The starting design is a nanobody of 115 residues, modelled with its binding loops and part of its framework against a helical face of the phosphocarrier protein HPr from Bacillales. The structures described here are computed, and so is every gain, loss or tie in binding; nothing is measured.

The target sequence is: MIEKKVVVGLPHGLHARPAANFVKLATTFKSEIKLVKNEKEANGKSIMGVMASAIAKGDEISLVANGVDEAEAIAALEKVLLEEE

The starting binder sequence is: QVQLQESGGGLVQPGGSLRLSCAASGSKHRILRRGWYRQPPGKQREWVATIPAIYGDTYADSVKGRFAISRDNAKNTVYLQMNDLKPEDTAVYYCNALLILDDSWGQGTQVTVSS

Computed backbone of the complex, before any changes:
Amino acid sequence: MIEKKVVVGLPHGLHARPAANFVKLATTFKSEIKLVKNEKEANGKSIMGVMASAIAKGDEISLVANGVDEAEAIAALEKVLLEEE
Amino acid sequence: QVQLQESGGGLVQPGGSLRLSCAASGSKHRILRRGWYRQPPGKQREWVATIPAIYGDTYADSVKGRFAISRDNAKNTVYLQMNDLKPEDTAVYYCNALLILDDSWGQGTQVTVSS
């Protein structure tokens, strides 16, 4: 299991297209994926869960991956949260 | 179906360089991403680098700045350029291709970094 704290760089937070992109990418990994904000967990593979988390620009959240590809998943999904190309 | 074949491994001194190649054959339209993993002696397989189309290449912290992943789409081949090699980089290196339904893996190529 890897937990990495990320300060969200997405201009409008993790909504709509960024949320869809995050979930689409997360579902390609075998690892369980979670987003944690203020001790509340969201399933990173659930579009409803991710959007309901209300993650905004500047929020410090925990990105959690647990599985055989957890290191690869963290690296990839962090780029989405930081708005990296 | 996708078949992967690694090449380019060998014995190299610390500080040296190697370039690994991973040629893919079969249906290229089903490959979502490609990458490299390695298995050090007596340890579990660990992620090294991934080349995706959209969000840029990613690397494990232990190889950042020393390794570079690249691809040649005309040859359907992915490369891992390994510079400033250290004894800790000794491992069997496997290339991986993620398909829509499953993964494909190569047979592995041995990299040994020793004086």
């Amino acid at each position: 299991m890897i937990e990495k704290k990320v300060v969200v760089g997405l201009p409008h937070g993790l909504h709509a297209r960024p949320a869809a992109n995050f979930v689409k990418l997360a579902t390609t990994f075998k690892s369980e994926i979670k987003l944690v904000k203020n001790e509340k967990e969201a399933n990173g593979k659930s579009i409803m869960g991710v959007m309901a988390s209300a993650i905004a620009k500047g929020d410090e959240i925990s990105l959690v991956a647990n599985g055989v590809d957890e290191a690869e998943a963290i690296a990839a999904l962090e780029k989405v949260l930081l708005e990296e190309e | 179906q996708v078949q992967l074949q690694e090449s380019g491994g060998g014995l190299v001194q610390p500080g040296g360089s190697l370039r690994l190649s991973c040629a893919a054959s079969g249906s290229k339209h089903r490959i979502l991403r490609r990458g490299w993993y390695r298995q050090p002696p007596g340890k579990q397989r660990e992620w090294v680098a991934t080349i995706p189309a959209i969000y840029g290449d990613t690397y494990a912290d232990s190889v950042k700045g020393r390794f570079a992943i690249s691809r040649d789409n005309a040859k359907n081949t992915v490369y891992l350029q390994m510079n400033d090699l250290k004894p800790e980089d000794t491992a069997v290196y496997y290339c991986n291709a993620l398909l829509i339904l499953d993964d494909s893996w190569g047979q592995g190529t041995q990299v040994t970094v020793s004086s």

Residues are numbered sequentially along each chain, without an antibody numbering scheme. The binder's Arg33, in CDR1, hydrogen-bonds to the target's Thr28, lies against Phe29 and forms a salt bridge with Glu72. The binder's Tyr37 and Thr50 also hydrogen-bond to that glutamate, while its framework Trp47 covers the target's Ala71, Glu72 and Ala75. The binder's Thr58 rests on the target's Ala75 and Lys79, and its Asp103 pairs with the target's Lys30.

Every mutation is made in the binder, on the best design so far, called the incumbent.

Does changing Arg33 to Lys and Gly56 to Phe improve the fit with the target? No, predicted binding worsens sharply. The design has no reliable pose, so its new contacts cannot be read. Lysine keeps the positive charge but lacks arginine's broad guanidinium group, which may be needed to reach the target's Thr28 and Glu72 at once. Phenylalanine also adds bulk in CDR2, where glycine only grazes the target's Lys79 and Glu85. Either mutation could be responsible.

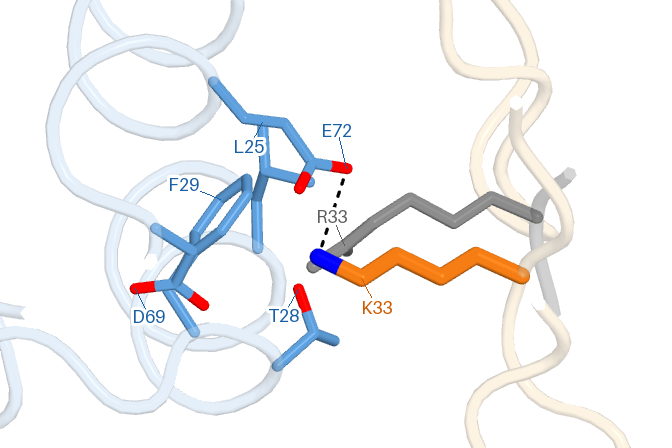
Arg33 to Lys near the target's Thr28, Phe29 and Glu72, with the old side chain gray, the new one orange and target residues blue. Here and below, any dashes link polar atoms that lie close in one sampled model; a bond that most other predictions lack is treated as absent in the text.

Does changing Arg33 to Asn and Gly56 to Asn favour binding or disfavour it? It strongly disfavours it in the prediction, and no dependable placement emerges. Asparagine can form hydrogen bonds, but it is short and neutral, so at position 33 it cannot replace the salt bridge to the target's Glu72. The effect of Asn56 cannot be separated from that loss.

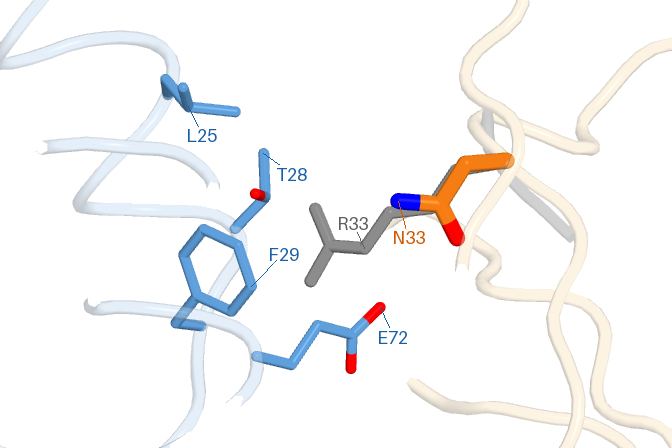
Arg33 to Asn, laid onto the incumbent's pose, beside the target's Thr28, Phe29 and Glu72.

Would a design with Arg33 to Lys and Asp103 to Ala outcompete the incumbent for the target? No, it is predicted to lose by a wide margin. Its position on the target is uncertain. Alanine in CDR3 gives up the salt bridge to the target's Lys30, while lysine again alters the group facing Thr28 and Glu72. Both lysine designs fare badly, which casts suspicion on that mutation, although neither tests it alone.

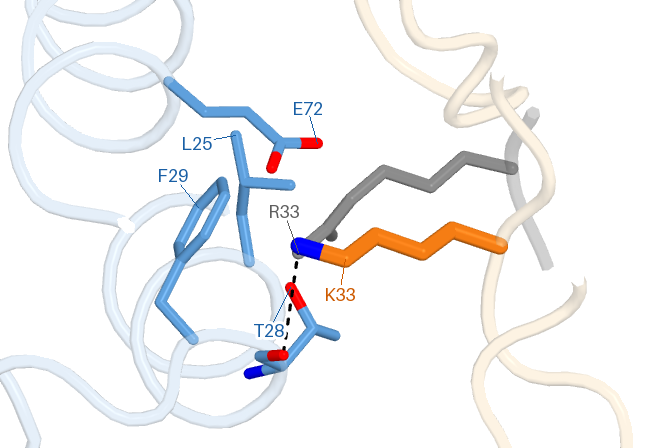
Arg33 to Lys with the target's Leu25, Thr28, Phe29 and Glu72.

Relative to the incumbent, is a design with Arg33 to Tyr and Thr58 to Ser a tighter or a looser binder? It is predicted to be far looser, with no trustworthy pose. Tyrosine might lie against the target's Phe29, but it offers Glu72 no positive charge. Serine removes a methyl group from the CDR2 residue resting on the target's Ala75 and Lys79. The lost charge seems the larger disturbance, though the two effects are mixed.

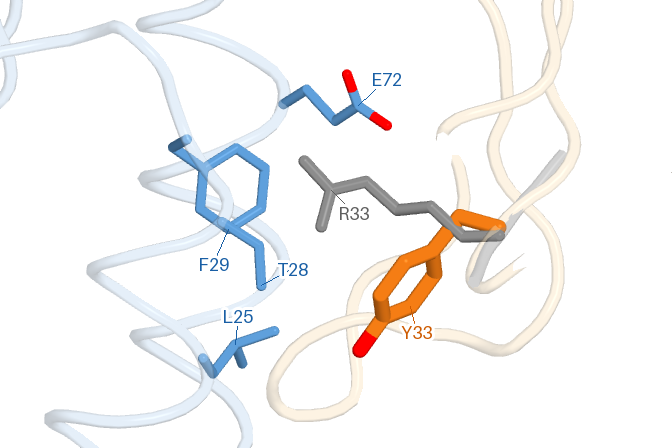
Arg33 to Tyr, overlaid on the incumbent's pose, near the target's Thr28, Phe29 and Glu72.

Does Arg33 to Trp make the association with the target less stable? Yes, the modelled association is much less stable, and no clear binding arrangement remains. This mutation stands alone, so the loss belongs to position 33. Tryptophan has ample surface for packing, but its rigid, neutral ring presumably cannot reproduce arginine's hydrogen bonds to the target's Thr28 or its pairing with Glu72.

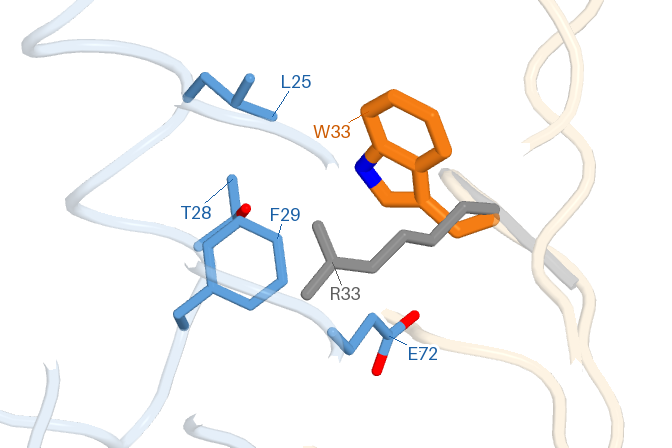
Arg33 to Trp, placed in the incumbent's pose, with the target's Leu25, Thr28, Phe29 and Glu72.

Should we worry that Arg33 to Ser might wreck binding? Yes, binding is predicted to worsen greatly. The model cannot place this design with confidence. Serine is too small to crowd the site, so excess bulk cannot explain every loss here. More likely, the target's Thr28, Phe29 and Glu72 need the reach, charge and hydrogen-bond donors that arginine supplies together.

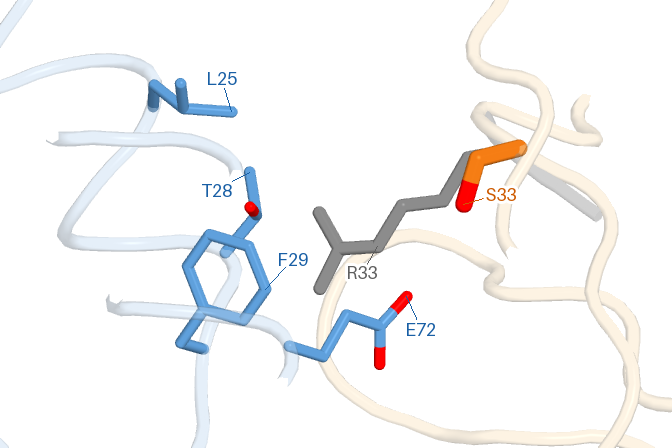
Arg33 to Ser, superimposed on the incumbent's pose, beside the target's Thr28, Phe29 and Glu72.

Does changing Arg33 to Asn and Tyr55 to His make the binder more complementary to the target? No, computed binding is far worse, and the pose is unresolved. In the incumbent, Tyr55 of CDR2 only brushes the target's Leu25, Lys79, Glu84 and Glu85. Removing the arginine could account for the whole result, so little is learned about histidine.

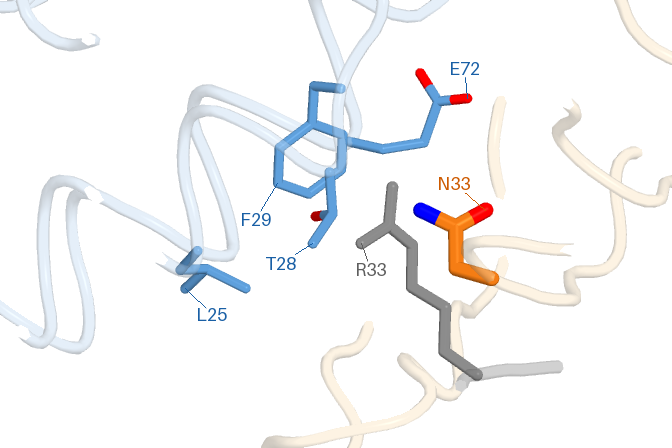
Arg33 to Asn with the target's Leu25, Thr28, Phe29 and Glu72.

Does Thr50 to Lys help binding or hinder it? It is predicted to hinder it severely, leaving no credible pose. The CDR2 threonine both packs against the target's Glu72 and hydrogen-bonds to it. A lysine near a glutamate sounds attractive, but the binder's Arg33 and Tyr37 already attend that residue. The long side chain probably has too little room and brings a second positive charge close to the arginine.

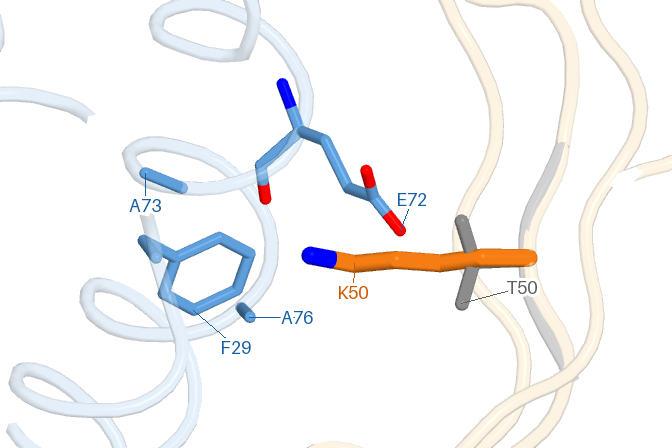
Thr50 to Lys, laid onto the incumbent's pose, among the target's Phe29, Glu72, Ala73 and Ala76.

Would a design with Tyr55 to Thr and Gly56 to Tyr win the target from the incumbent? No, it is expected to lose heavily, and it has no well-defined placement. Both original residues touch the target only lightly, around Lys79 and Glu85, so lost contacts hardly explain the result. Moving the aromatic ring one position along might cause a clash or distort a turn that relies on glycine's flexibility.

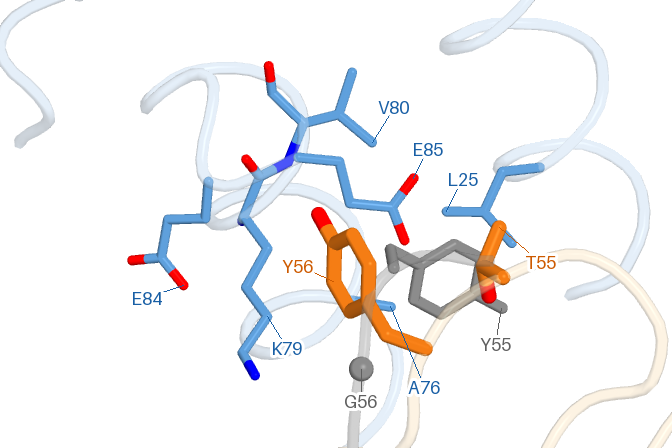
Tyr55 to Thr and Gly56 to Tyr near the target's Leu25, Lys79, Glu84 and Glu85.

Does Thr58 to Pro give a tighter or a looser binder than the incumbent? It gives a much looser one in the prediction, with no settled pose. Threonine lies against the target's Ala75 and Lys79. Proline removes a backbone hydrogen-bond donor and restricts the chain, so it may disturb the shape of CDR2 as well as this local packing.

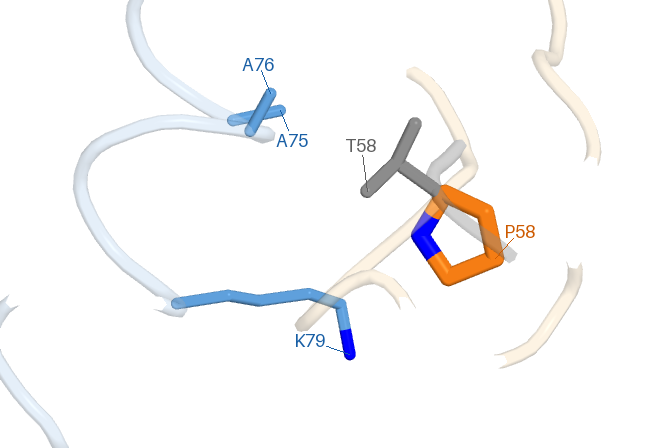
Thr58 to Pro, overlaid on the incumbent's pose, beside the target's Ala75, Ala76 and Lys79.

Does Asp103 to Glu destabilize the complex? No, predicted stability is about the same. The longer acid keeps the salt bridge to the target's Lys30, whose flexible side chain can presumably adjust. Elsewhere, the binder's Tyr55 gains packing on the target's Ala76, and its Thr50 loses packing on Glu72. The starting design remains the incumbent.

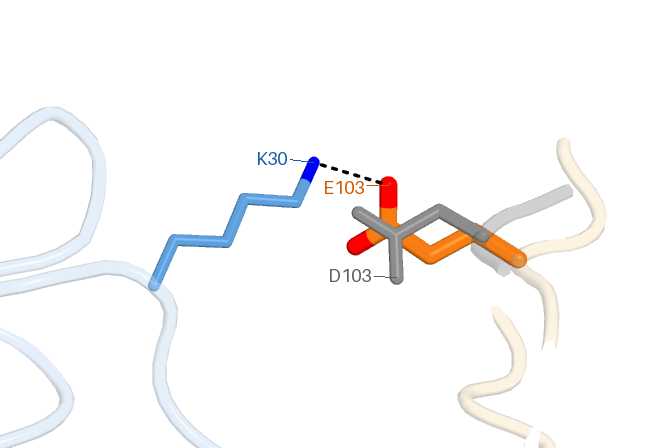
Asp103 to Glu with the target's Lys30.

Is there reason to fear that Leu98 to Arg will spoil binding? No, it is predicted to enhance it. The CDR3 leucine scarcely reaches the target's Thr28, whereas arginine hydrogen-bonds to that residue's backbone and lies along Lys30. The binder's Leu32 also comes to rest on Thr28. These gains apparently outweigh having two positive charges close together. The design with Arg98 becomes the incumbent.

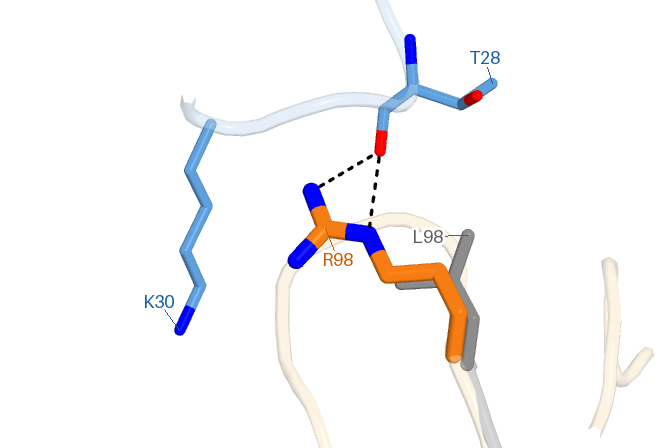
Leu98 to Arg beside the target's Thr28 and Lys30.

Does changing Leu32 to Val and Asp103 to Thr improve complementarity at the interface? Yes, predicted binding improves. Valine in CDR1 keeps leucine's packing on the target's Thr28, while threonine gives up the salt bridge and only skims Lys30. The contacts do not explain the gain, and neither mutation can claim it alone, but the salt bridge appears dispensable. Both mutations join Arg98 in the new incumbent.

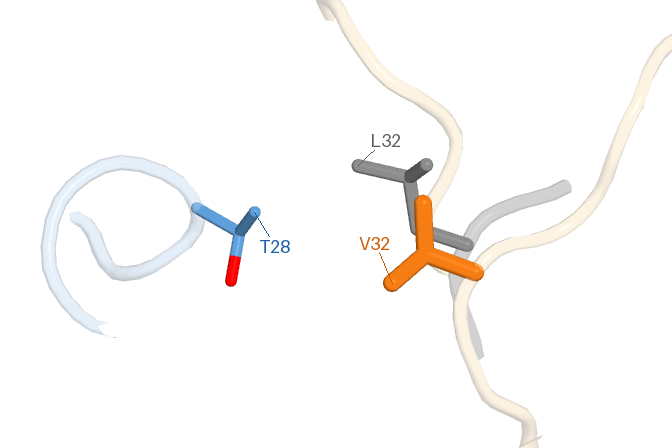
Leu32 to Val next to the target's Thr28.

Is binding favoured or disfavoured by Ala53 to Phe together with Leu101 to Tyr? It is disfavoured in the model. Neither position, in CDR2 and CDR3 respectively, holds a steady contact with the target before or after, and the binder's Tyr55 actually gains packing on the target's Lys79. The contacts leave the decline unexplained. Neither ring is kept.

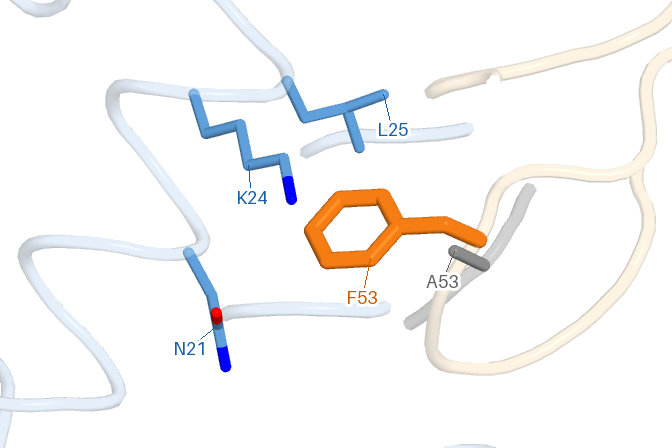
Ala53 to Phe near the target's Asn21, Lys24 and Leu25, with the old binder laid onto the new pose.

Would a design with Gly56 to Ser and Arg98 to Gly outcompete the incumbent? Yes, it is predicted to win by a wide margin. Where glycine only grazes the target's Lys79, Ser56 packs against it and hydrogen-bonds to Glu83 through both backbone and side chain. Gly98 surrenders the hydrogen bond to the target's Thr28 but also removes the positive charge beside Lys30.

The surrounding contacts shift too. The binder's Val32 now reaches the target's Lys24 and Leu25, and its Arg33 also meets Leu25. The binder's Tyr55 leaves Leu25, and its Thr58 leaves Lys79. New hydrogen bonds and reduced repulsion may both help the binder settle, but their shares are unknown. Both mutations carry forward, along with Val32 and Thr103.

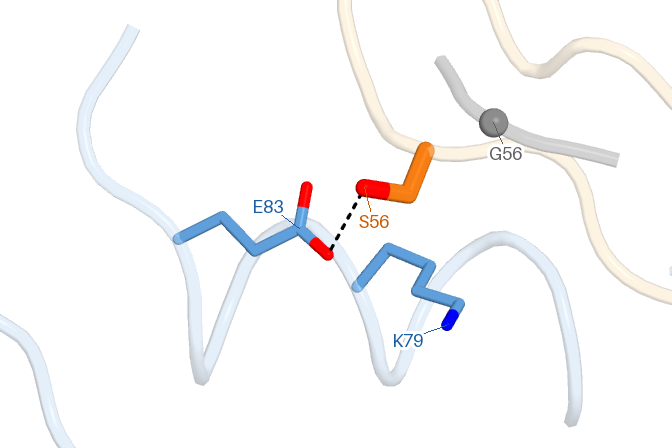
Gly56 to Ser with the target's Lys79 and Glu83.

Against this incumbent, does a design with Arg33 to Gln and Tyr55 to Trp bind more tightly or more loosely? Far more loosely, the prediction says, and no reliable pose survives. Glutamine cannot supply the charge that pairs with the target's Glu72. Tyr55 now hydrogen-bonds to the target's Asn21 and nestles against Lys79, Val80 and Glu83, where tryptophan would add bulk and lack the hydroxyl. Earlier results suggest that losing arginine is damaging enough by itself.

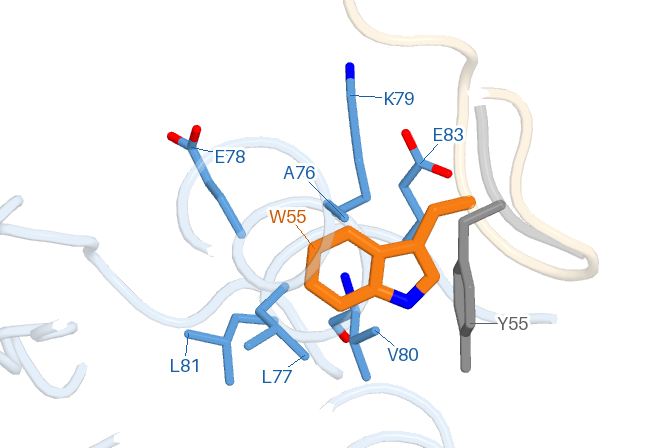
Tyr55 to Trp, laid onto the incumbent's pose, near the target's Ala76, Lys79, Val80 and Glu83.

Does Val32 to Leu weaken the association? No, its computed stability is about the same. Leucine keeps the packing on the target's Lys24 and Thr28 but loses Leu25. The binder's Ser56 trades packing on the target's Lys79 for a hydrogen bond, its Thr103 gains a hydrogen bond to the Thr28 backbone, and its Pro52 leaves Ala76. These exchanges seem to balance, and the incumbent keeps valine.

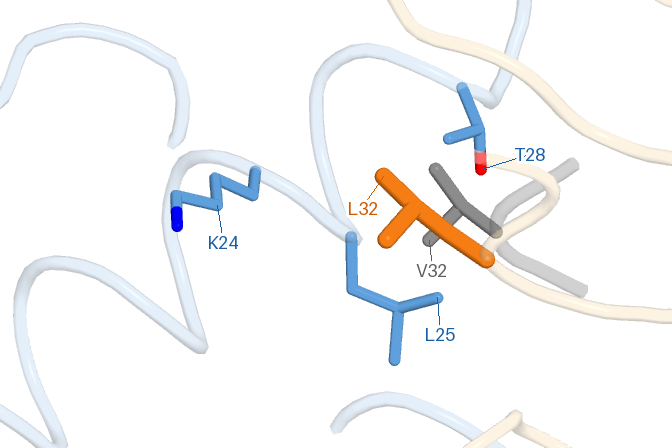
Val32 to Leu beside the target's Lys24, Leu25 and Thr28.

Should we be concerned that Tyr55 to Gly and Thr58 to Ser might harm binding? Yes, binding is predicted to worsen. Glycine loses tyrosine's hydrogen bond to the target's Asn21 and its packing there and on Lys79, Val80 and Glu83. The binder's Pro52, Ile54 and Ser56 also lose packing, on the target's Ala76, Glu85 and Lys79 respectively. Ser58 still rests on the target's Ala75, so the missing ring is the likelier cause, though it is not tested alone. The incumbent stays.

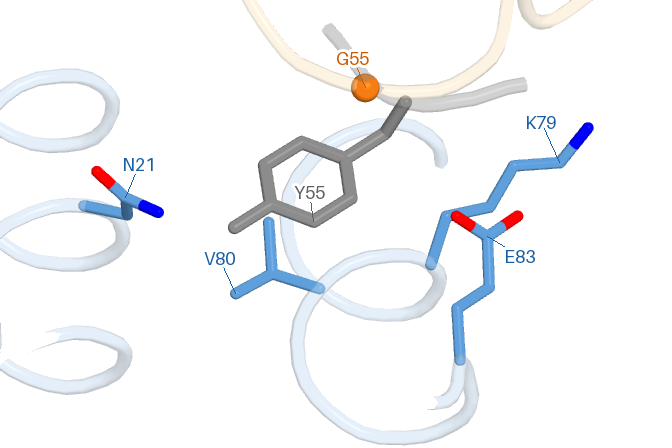
Tyr55 to Gly with the target's Asn21, Lys79, Val80 and Glu83.

Does changing Val32 to Thr and Leu101 to Tyr improve the match with the target? No, predicted binding is essentially unchanged. Threonine, shaped much like valine, stays against the target's Leu25 and Thr28 but loses Lys24. Tyr101 preserves the backbone hydrogen bond that Leu101 now makes with the target's Thr27 and adds packing there. A small loss may offset a small gain, and neither mutation is kept.

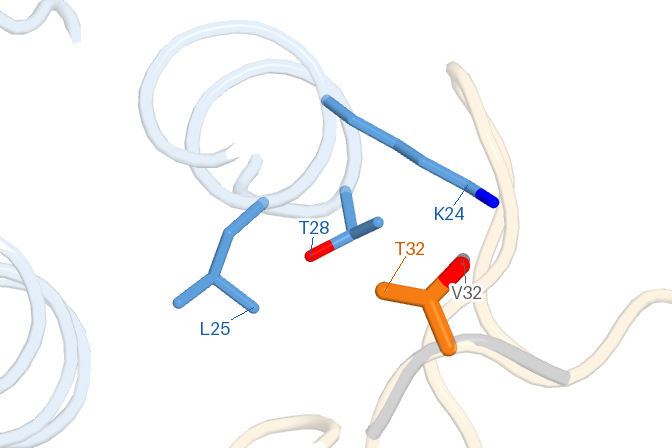
Val32 to Thr near the target's Lys24, Leu25 and Thr28.

The best design overall differs from the start by Leu32 to Val, Gly56 to Ser, Leu98 to Gly and Asp103 to Thr. It is predicted to bind far better, and its interface is modelled with confidence.

Its sequence is: QVQLQESGGGLVQPGGSLRLSCAASGSKHRIVRRGWYRQPPGKQREWVATIPAIYSDTYADSVKGRFAISRDNAKNTVYLQMNDLKPEDTAVYYCNAGLILDTSWGQGTQVTVSS

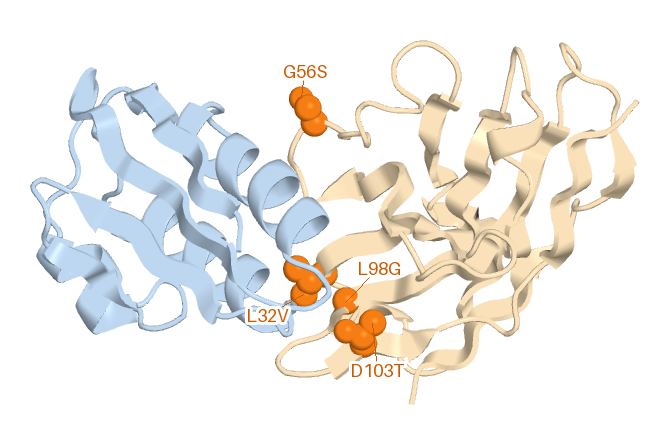
The final complex, with the target pale blue, the binder pale orange and the side chains that differ from the start as orange spheres.

For this target, the predictions favour arginine at binder position 33, spanning the target's Leu25, Thr28, Phe29 and Glu72. Every design that replaces it fares far worse. The binder's Tyr37 and compact Thr50 complete the hydrogen bonding around Glu72, and its Trp47 covers the neighbouring helix surface. In CDR2, the favoured combination is tyrosine at 55, reaching the target's Asn21 and Val80, with a small, polar serine at 56 for Glu83.

There is more latitude at binder position 32, where valine, leucine and threonine all pack against the target's Thr28, and at 101, whose hydrogen bond to Thr27 uses the backbone. The best design has glycine at 98 and threonine at 103, and needs no salt bridge to the target's Lys30. The predictions argue against lysine at binder position 50 and proline at 58. They also discourage aromatic rings at 53 and 56, though less firmly, since those appear only alongside other mutations.